Designing an antibody Fv against a BrnT family toxin

The target was a BrnT family toxin from Hyphomicrobiales, possibly a single domain of the full protein. BrnT toxins are known as the ribonuclease partners in bacterial toxin-antitoxin pairs. The site lay across several strands and their neighbouring loops, and it combined hydrophobic side chains, arginines and a glycine-containing turn.

Target sequence: MGQNEKCSWDDGKCSLNIINHGYDFADIEEAFDGRFLITRQDNRRDYGELRYNSLVEFKGRVINITFTPRGGRIHLISVRPASREERTVYHDKVKSR

Starting Fv sequences: VH: QVQLVQSGAEVKKPGSSVKVSCKASGGTLKNYDISWVRQAPGQGLEWMGWIDGYDGRTNYAQKFQGRVIITADESSNTAYMELNSLKSEDTAVYYCAKMDHEVSAGDGLSVIWFLGIWGQGTMVTVSS VL: DIVLTQTPLSLPVSLGDQASISCRSSQSLLDSAGDNPLHWYLQKPGQSPKLLIYKTSNRYSGVPDRFSGSGSGTDFTLKISRVEAEDLGVYFCSQGKKGSPWTFGAGTKLELK

Predicted complex (target, then binder):
């Protein structure tokens, strides 16, 4: 079990996320510093809990963060680069603010 | 569908302790945050504390700090609330409730919590 | 602690009446996202509380549309457009943030005249 001030995670999932996507969950908490983000409920319903996807700029790139709120922290499930469509949605929202 | 089933009514003497159970069915407790709320006869609702089912962290209302212990047992899918040093004013119905959330975003992330599913309640009577 | 003050404490009605219940917070509930996390519960006689309205105005699953909530900041209202027998009981407003003390209003008893 991993955690910092704002986030928590499963250490096994964090290791897989580094391998699969190149993001370490320990680095993600700065994305939740009050910067603009877009959040939608995750459509997949097999979790027994509500899950969310956020699009946010992180270190010069738009990323997709999958999480669920727990115990006063954001419990991270996956972090990946945003797809081309997701980047378009994000930048269109930023432009239309 | 998630349900919360609580242990039966208890009669206790002043100075003793009570431990109320709250078993989750139709879901997995470690995915939930559970609040405990009590209601004295003819009175309103009073929040006691919550537990994060995932890592066992708790937050207690100041009034109960030092007297309440909230725990969760993954193997039995059950949360517990123990209240020590009982007094007659602790006579109440004790509820567990699953904390639900809504997340919104814009400039930052906001999480709003509410009590979506409640157990049936456990009457605890403290009398000499 | 945030104090929630409900008025009236008792509301006698006839079936079919419109009912209105007020909840006033000792400090603003408006959060940085522009939301007001004020919730309404109904406790019918002999039952546990059940969620009616969350985040000021959103009806919980299965709640009839005769229930509506409104307000912002410190002043909130629950309205029932046409009271039915199943609506009788005690209504509580509530607020709570993770890591903050959760508080409830004292309740408003909706009862027949």
């Amino acid at each position: 079990m991993g955690q910092n001030e704002k986030c928590s995670w499963d250490d096994g999932k964090c290791s897989l996320n580094i391998i699969n996507h190149g993001y370490d969950f320990a680095d993600i908490e700065e994305a939740f510093d009050g910067r603009f983000l877009i959040t939608r409920q995750d459509n997949r319903r097999d979790y027994g809990e509500l899950r969310y996807n956020s699009l946010v700029e992180f270190k010069g790139r738009v990323i997709n963060i999958t999480f669920t709120p727990r115990g006063g922290r954001i419990h991270l499930i996956s972090v990946r680069p945003a797809s081309r469509e997701e980047r378009t949605v994000y930048h269109d929202k930023v432009k239309s603010r | 569908q998630v349900q919360l089933v609580q242990s039966g009514a208890e009669v206790k003497k002043p100075g003793s302790s009570v431990k109320v159970s709250c078993k989750a069915s139709g879901g997995t407790l470690k995915n939930y945050d559970i609040s405990w709320v009590r209601q004295a006869p003819g009175q309103g609702l009073e929040w006691m504390g919550w537990i994060d089912g995932y890592d066992g962290r708790t937050n207690y209302a100041q009034k109960f700090q030092g007297r309440v212990i909230i725990t969760a047992d993954e193997s039995s899918n059950t949360a517990y609330m123990e209240l020590n040093s009982l007094k007659s004013e602790d006579t109440a119905v004790y509820y567990c409730a699953k904390m639900d959330h809504e997340v919104s975003a814009g400039d930052g992330l906001s999480v709003i919590w509410f009590l979506g599913i409640w157990g049936q309640g456990t009457m605890v009577t403290v009398s000499s | 602690d945030i104090v929630l003050t409900q008025t009236p404490l008792s509301l006698p009605v006839s079936l079919g009446d419109q009912a209105s219940i007020s909840c006033r917070s000792s400090q603003s509930l408006l959060d940085s996202a522009g939301d007001n996390p004020l919730h309404w519960y109904l406790q019918k006689p002999g039952q546990s509380p059940k969620l009616l309205i969350y985040k000021t105005s959103n009806r919980y699953s299965g709640v009839p549309d005769r229930f509506s909530g409104s307000g912002s900041g410190t002043d909130f209202t629950l309205k029932i457009s046409r009271v039915e027998a199943e609506d009788l009981g005690v209504y509580f407003c509530s607020q709570g943030k993770k890591g903050s003390p959760w508080t409830f209003g004292a309740g408003t008893k909706l009862e027949l005249k």

Residues are numbered sequentially along each chain, with no antibody numbering scheme. Binder residues and mutations carry the label VH or VL, and all other residues belong to the target. Every structure and binding outcome here was computed by a structure prediction model, and none was measured in the laboratory.

In the starting complex, CDR-H3 lay over Leu37, Tyr52, Phe67, Pro69 and Ile74 and made backbone hydrogen bonds with Gly34, Arg35 and Leu37. CDR-H1, CDR-H2 and CDR-L3 gathered around the turn containing Arg70, Gly71 and Gly72. Each mutant was built from and compared with the working design, meaning the best design up to that point.

The first mutant carried VL K98S in CDR-L3, and predicted binding was improved. The lysine had rested against Gly71 and Gly72, whereas the serine made no lasting contact, and VH Val103 also lost touch with Phe67. These contacts did not explain the gain, although removing a positive charge near an arginine-rich turn may have helped. This mutant became the working design.

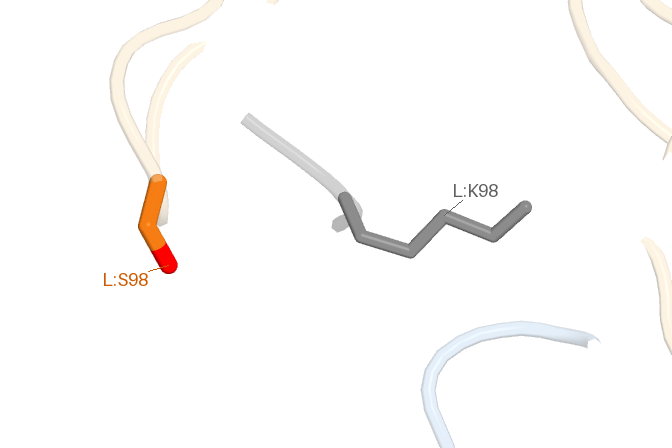
Close-up of VL K98S with the old binder laid onto the new pose, the old side chain gray and the new one orange; target residues, blue in the close-ups, are too distant to be drawn here. Here and below, any dashes link polar atoms that lie close in one sampled model; the text goes by what most predictions agree on, which may be fewer bonds.

With VH R57N in CDR-H2, predicted binding was essentially unchanged. The arginine had lain against Arg73, putting like charges together, while the asparagine only grazed Gln3 and Arg73. Relief of repulsion may have offset the lost packing. VH Arg57 was retained.

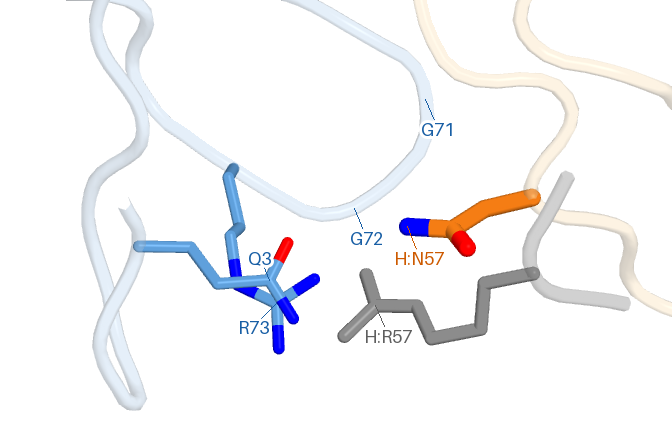
Close-up of VH R57N with target Gln3, Gly71, Gly72 and Arg73.

The pair VH Y54I and VH H101T was predicted to destabilize the complex. VH Tyr54 had touched Met1, Arg70 and His75, but isoleucine reached only Arg70. VH His101 in CDR-H3 had contacted Leu50, Tyr52 and Pro69 and hydrogen-bonded to Tyr52, but threonine kept only Pro69. The pose shifted, and VH Asp55 gained a salt bridge with Arg70. The smaller side chains probably covered the site less well, though their effects could not be separated. Neither was kept.

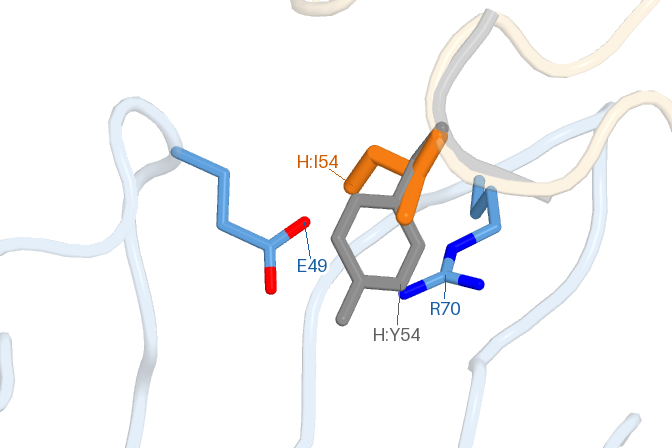
Close-up of VH Y54I with target Glu49 and Arg70, the old binder laid onto the new pose.

VH G108N in CDR-H3 was predicted to be severely damaging. The glycine had made backbone hydrogen bonds with Gly34 and Arg35, and the mutant could not be placed on the target with any confidence. Glycine allows close approach and backbone angles that other residues adopt less easily, and either property may have mattered here. The glycine stayed.

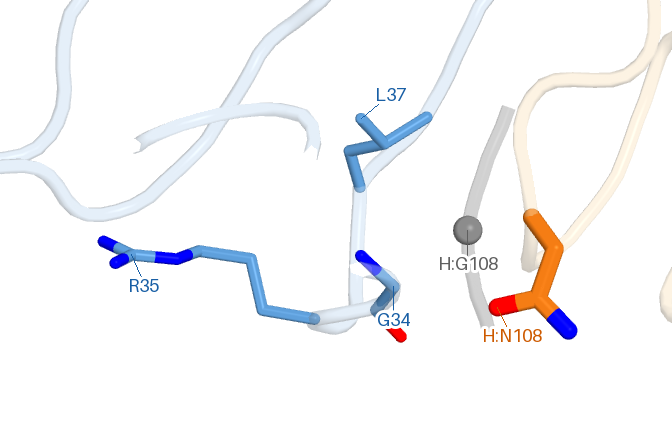
Close-up of VH G108N with target Gly34, Arg35 and Leu37.

Combining VH D52E with VH Y54K in CDR-H2 was predicted to stabilize the complex. The aspartate had touched Arg70, and the longer glutamate reached both Arg70 and Gly71. The lysine kept the tyrosine's contact with Arg70 but gave up Met1 and His75. Nearby, VH Asp55 formed a salt bridge with Arg70 and VH Arg57 met Met1. Acidic groups around Arg70 plausibly suited its charge, but the same bridge had appeared with Y54I and H101T, so it did not guarantee a gain. Both mutations entered the working design, with neither credited alone.

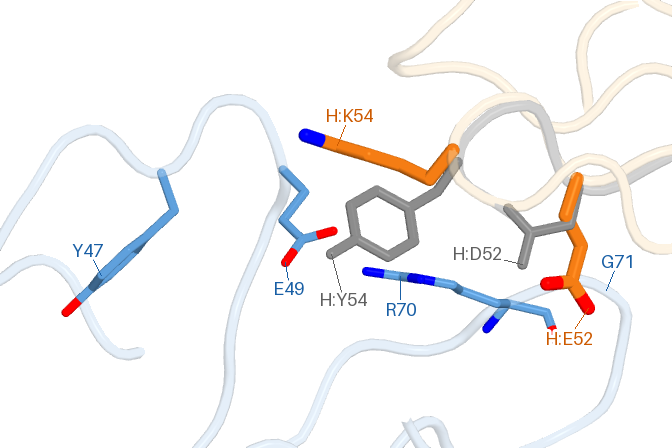
Close-up of VH Y54K and VH D52E with target Tyr47, Glu49, Arg70 and Gly71, the old binder laid onto the new pose.

Predicted binding was reduced by VH D55N together with VH D107L. The aspartates had formed salt bridges with Arg70 and Arg97, respectively. In their place, the asparagine touched Met1 and the leucine made a backbone hydrogen bond with Phe36. VH Gly106 and VH Gly108 also lost their backbone bonds to Leu37, Gly34 and Arg35. The cost probably reflected lost charge pairing, a displaced CDR-H3, or both. The mutant was set aside.

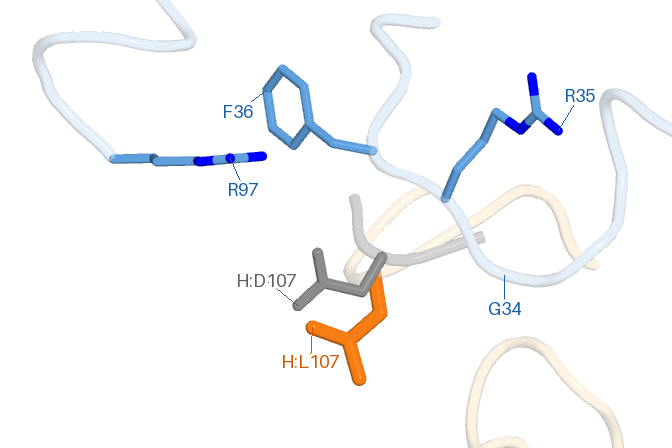
Close-up of VH D107L with target Gly34, Arg35, Phe36 and Arg97.

VH G106L with VH L109P, both in CDR-H3, was expected to hurt badly. The glycine's backbone bond with Leu37 gave way to a glancing contact. VH Leu109 had nestled among Phe32, Leu37, Thr39, Phe67 and Ile74, whereas proline reached only Leu37. Proline is short, restricts the backbone and lacks an amide hydrogen, so it was probably a poor filler for this largely hydrophobic patch, although the added bulk at VH position 106 may also have contributed. Both mutations were discarded.

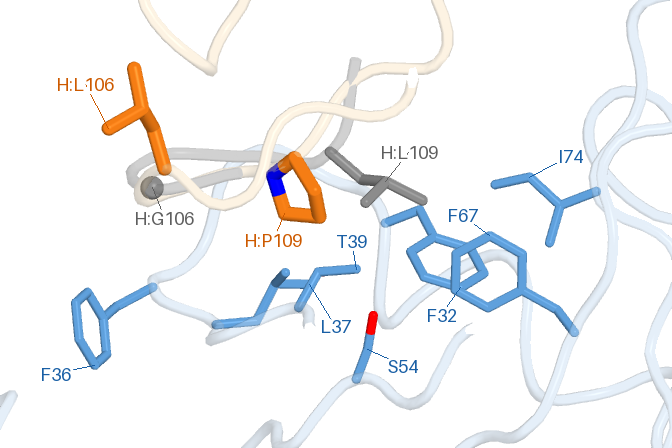
Close-up of VH L109P and VH G106L with target Phe32, Phe36, Leu37, Thr39, Ser54, Phe67 and Ile74.

The CDR-H2 mutant with VH W50N and VH D55W had reduced predicted binding. At VH position 50, a ring lying against Gly71 was exchanged for a hydrogen bond to that residue's backbone. The new tryptophan at VH position 55 touched Met1 and His75 but gave up the salt bridge with Arg70, which paired with VH Asp33 instead. The new polar contacts apparently did not repay the losses, which included VH His101 packing against Tyr52. The working design stayed as it was.

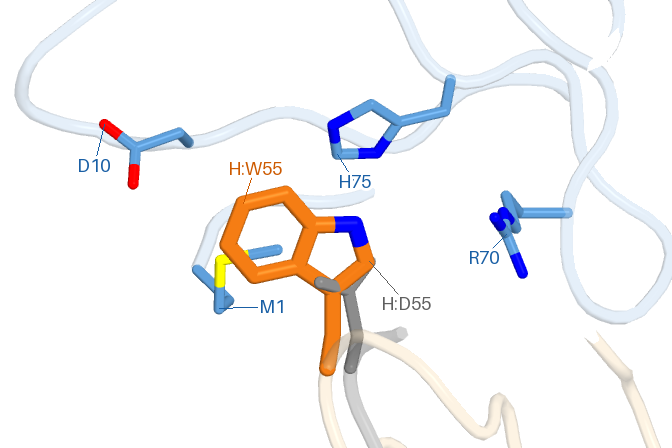
Close-up of VH D55W with target Met1, Asp10, Arg70 and His75.

Introducing VH G108D along with VL S32K in CDR-L1 was predicted to be damaging. The aspartate rested against Gly34 without the glycine's backbone bonds to Gly34 and Arg35. The serine had only brushed Gly34, and the lysine found no stable partner. Given the earlier result with asparagine, losing the glycine was the likelier cause, though the lysine was not tested alone. Neither mutation was adopted.

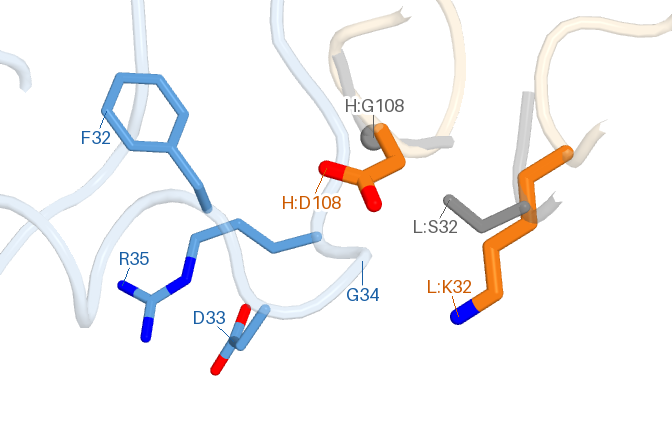
Close-up of VH G108D and VL S32K with target Phe32, Asp33, Gly34 and Arg35.

VH H101Y with VH W113F, both in CDR-H3, was predicted to be advantageous. In this comparison the tyrosine held only Pro69, giving up the histidine's contacts with Leu50 and Tyr52. The phenylalanine kept the tryptophan's contacts with Pro69 and Arg70 and added Gly72 and Arg73. Elsewhere, VH Val111 reached Ile74, and VH Arg57 moved away from Arg73 and bonded to the backbone of Trp9, while VH Gly108 lost its bond to Gly34. The smaller ring may have let the turn settle more closely, but the gain belonged to the pair, and both were carried forward.

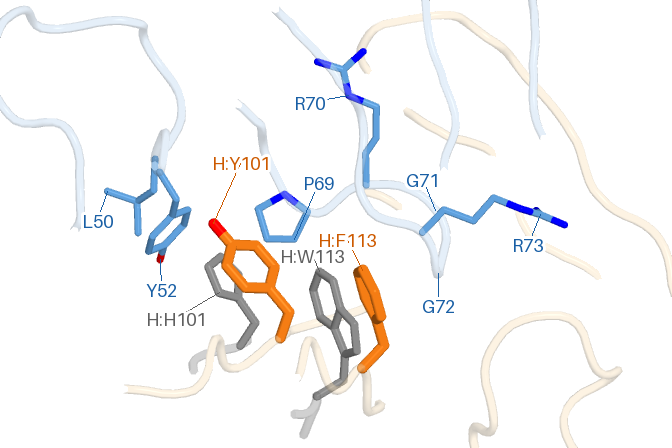
Close-up of VH W113F and VH H101Y with target Leu50, Tyr52, Pro69, Arg70, Gly71, Gly72 and Arg73.

VL G96Y in CDR-L3 was expected to help. The glycine had made no consistent contact, whereas the tyrosine lay against Gly72 and hydrogen-bonded to its backbone. A target glycine leaves its backbone exposed, which probably suited a flat ring bearing a hydroxyl. This apparently outweighed the loss of contacts between VH Met99 and Gly71 and between VH Phe113 and Arg70. The tyrosine joined the working design.

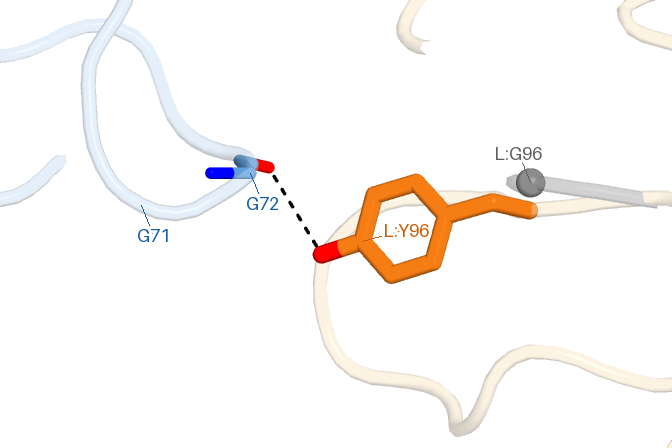
Close-up of VL G96Y with target Gly71 and Gly72.

Predicted binding was sharply reduced by VH F113I. The phenylalanine had fitted against Pro69, Gly72 and Arg73, but isoleucine only skimmed Gly71 and Gly72. VH Tyr101, which contacted Tyr52 in the working design, left it for Gly71. VH Val111 lost Ile74, and VL Ser32 lost a hydrogen bond it had by now acquired with the backbone of Phe32. Such scattered changes suggested that the ring helped position the wider interface. It was retained.

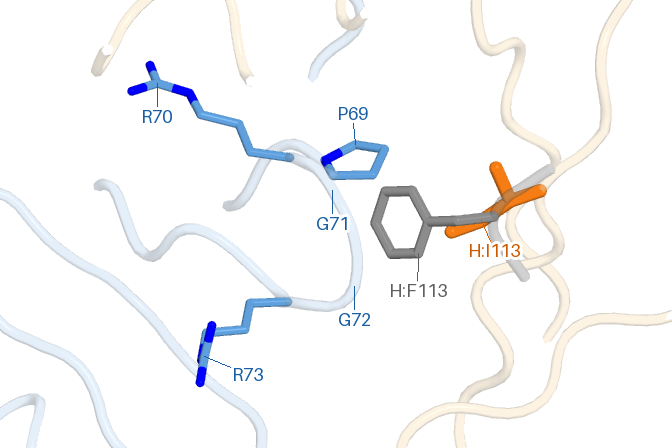
Close-up of VH F113I with target Pro69, Arg70, Gly71, Gly72 and Arg73.

VH F113L was predicted to destabilize the complex greatly. Leucine gave up the ring's packing and made only marginal contact with Gly72. VH Tyr101 again left Tyr52 for the turn, and the same VH Val111 and VL Ser32 contacts disappeared. Since tryptophan and phenylalanine both reached Pro69 and neither aliphatic residue did, hydrophobicity alone seemed insufficient. The mutation was dropped.

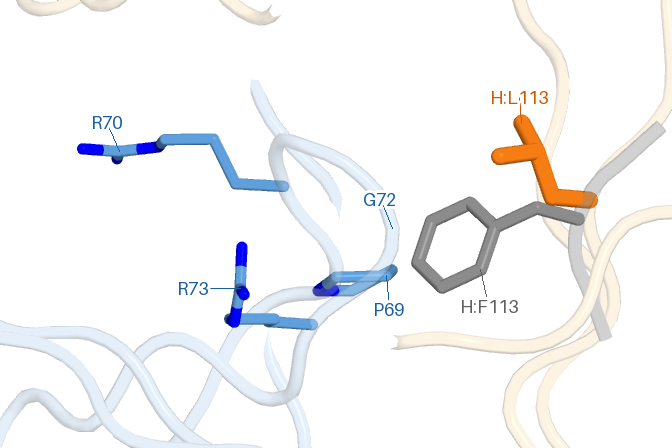
Close-up of VH F113L with target Pro69, Arg70, Gly72 and Arg73.

VH V103I in CDR-H3 was predicted to be tolerated, with no clear gain. Valine had touched Tyr52, while isoleucine also reached Phe67 and Pro69, and VH Tyr101 gained a hydrogen bond to Tyr52. The patch seemed to have room for another methyl group, but the added contacts did not translate into a better outcome. Valine stayed.

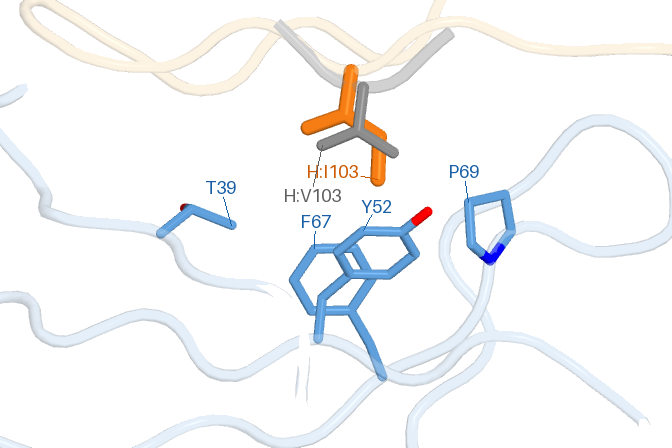
Close-up of VH V103I with target Thr39, Tyr52, Phe67 and Pro69.

The VL S32T mutant left predicted binding about the same. Both residues hydrogen-bonded to the backbone of Phe32 and touched Asp33, so the two small hydroxyl side chains appeared interchangeable. The working design kept serine.

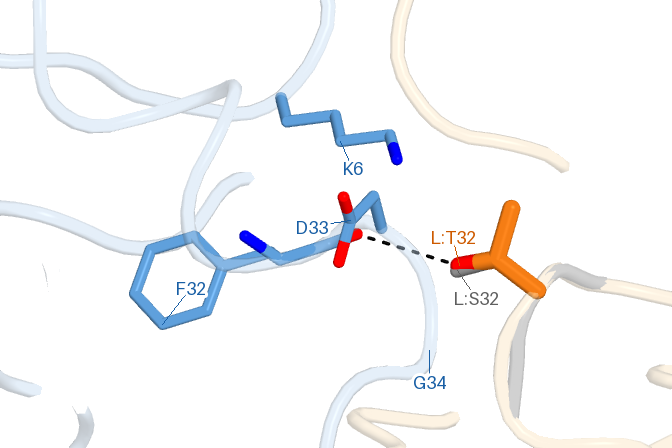
Close-up of VL S32T with target Lys6, Phe32, Asp33 and Gly34.

VH F113E was expected to hurt greatly. Glutamate lost the ring's packing, scarcely reached Gly72 and formed no salt bridge with the nearby arginines. The contacts lost elsewhere matched those lost with isoleucine and leucine, and VH Lys54 and VH Arg57 now sat near the like charges of Arg70 and Arg73. An opposite charge apparently could not stand in for an aromatic face, and phenylalanine remained.

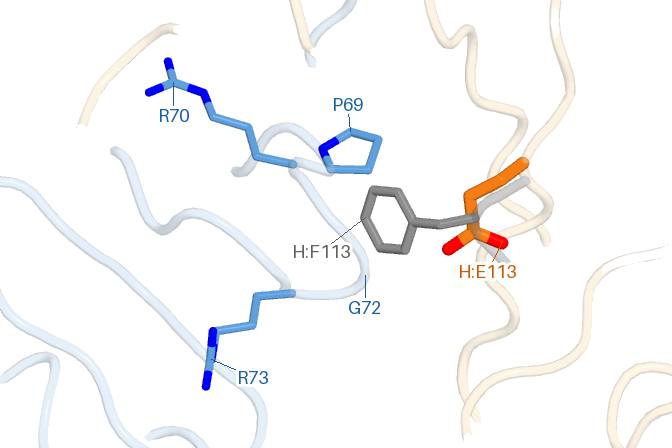
Close-up of VH F113E with target Pro69, Arg70, Gly72 and Arg73.

Predicted binding was effectively unchanged by VH D107E. Glutamate preserved the salt bridge with Arg97 and added a contact with Phe36. The charge seemed to matter more than side-chain length, consistent with the poorer result of the mutant carrying leucine here. Aspartate was kept.

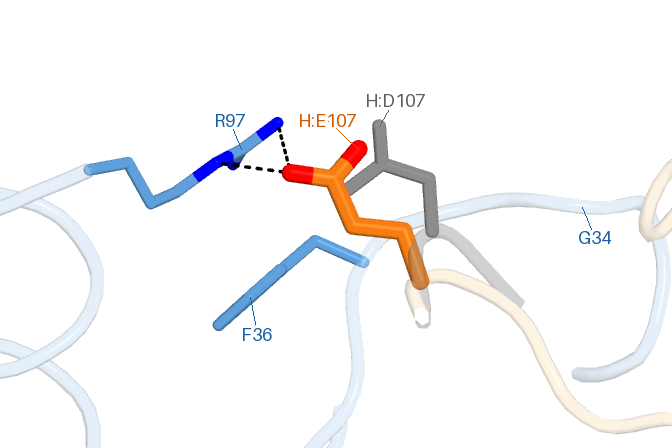
Close-up of VH D107E with target Gly34, Phe36 and Arg97.

Together, VH Y101R and VH G108Q were predicted to destabilize the complex. Arginine kept contact with Pro69 and bonded to its backbone, but lost the tyrosine's contact with Tyr52. Glutamine touched Gly34 and bonded to its backbone, at the expense of the glycine's backbone bond with Arg35. VH Leu109 also lost Ile74, and VH Val111 lost Pro69. Either mutation could have loosened this packing, although every mutant lacking VH Gly108 had fared worse. Neither was carried forward.

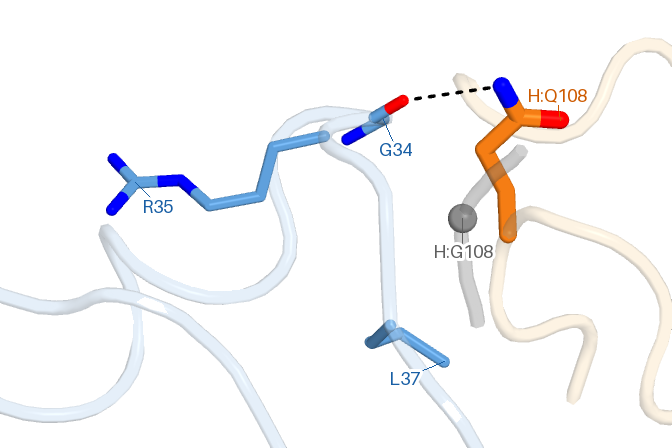
Close-up of VH G108Q with target Gly34, Arg35 and Leu37.

The best design overall carried VH D52E, Y54K, H101Y and W113F with VL G96Y and K98S. Its predicted binding was greatly improved over the start, and its interface was modelled with confidence. In that model, VL Ser98 also hydrogen-bonded to the backbone of Glu5.

Final Fv sequences: VH: QVQLVQSGAEVKKPGSSVKVSCKASGGTLKNYDISWVRQAPGQGLEWMGWIEGKDGRTNYAQKFQGRVIITADESSNTAYMELNSLKSEDTAVYYCAKMDYEVSAGDGLSVIFFLGIWGQGTMVTVSS VL: DIVLTQTPLSLPVSLGDQASISCRSSQSLLDSAGDNPLHWYLQKPGQSPKLLIYKTSNRYSGVPDRFSGSGSGTDFTLKISRVEAEDLGVYFCSQYKSGSPWTFGAGTKLELK

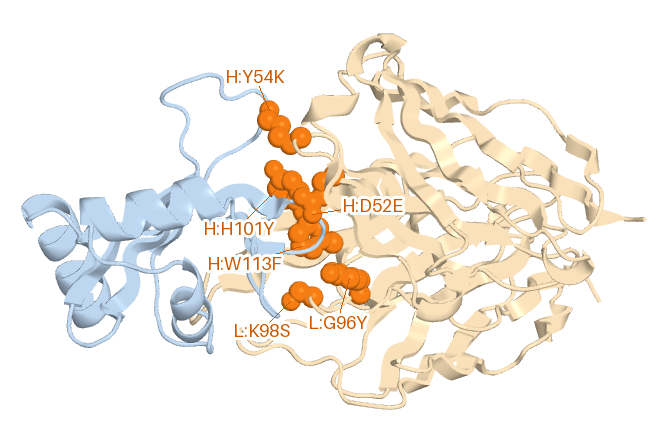
The whole final complex, with the target pale blue, the binder pale orange and the side chains that differ from the start shown as orange spheres.

The predictions favored aromatic rings around the target's turn from Pro69 to Arg73. The clearest cases, each supported by single mutations, were VH Phe113 against Pro69, Gly72 and Arg73, and VL Tyr96 against Gly72. They also favored glycine at VH position 108 for backbone pairing with Arg35, and serine over lysine at VL position 98. Evidence from paired mutations supported leucine at VH position 109 in the patch around Phe32, Leu37, Phe67 and Ile74, a ring at VH position 101 beside Tyr52 and Pro69, and acidic residues at VH positions 55 and 107 facing Arg70 and Arg97. VH Glu52 and VH Lys54 were favored as a pair.

Conservative exchanges at VH positions 103 and 107 and VL position 32 were predicted to be tolerated, as was asparagine at VH position 57. The predictions argued most strongly against an aliphatic or acidic residue at VH position 113, replacement of VH Gly108, and the combination of leucine at VH position 106 with proline at VH position 109.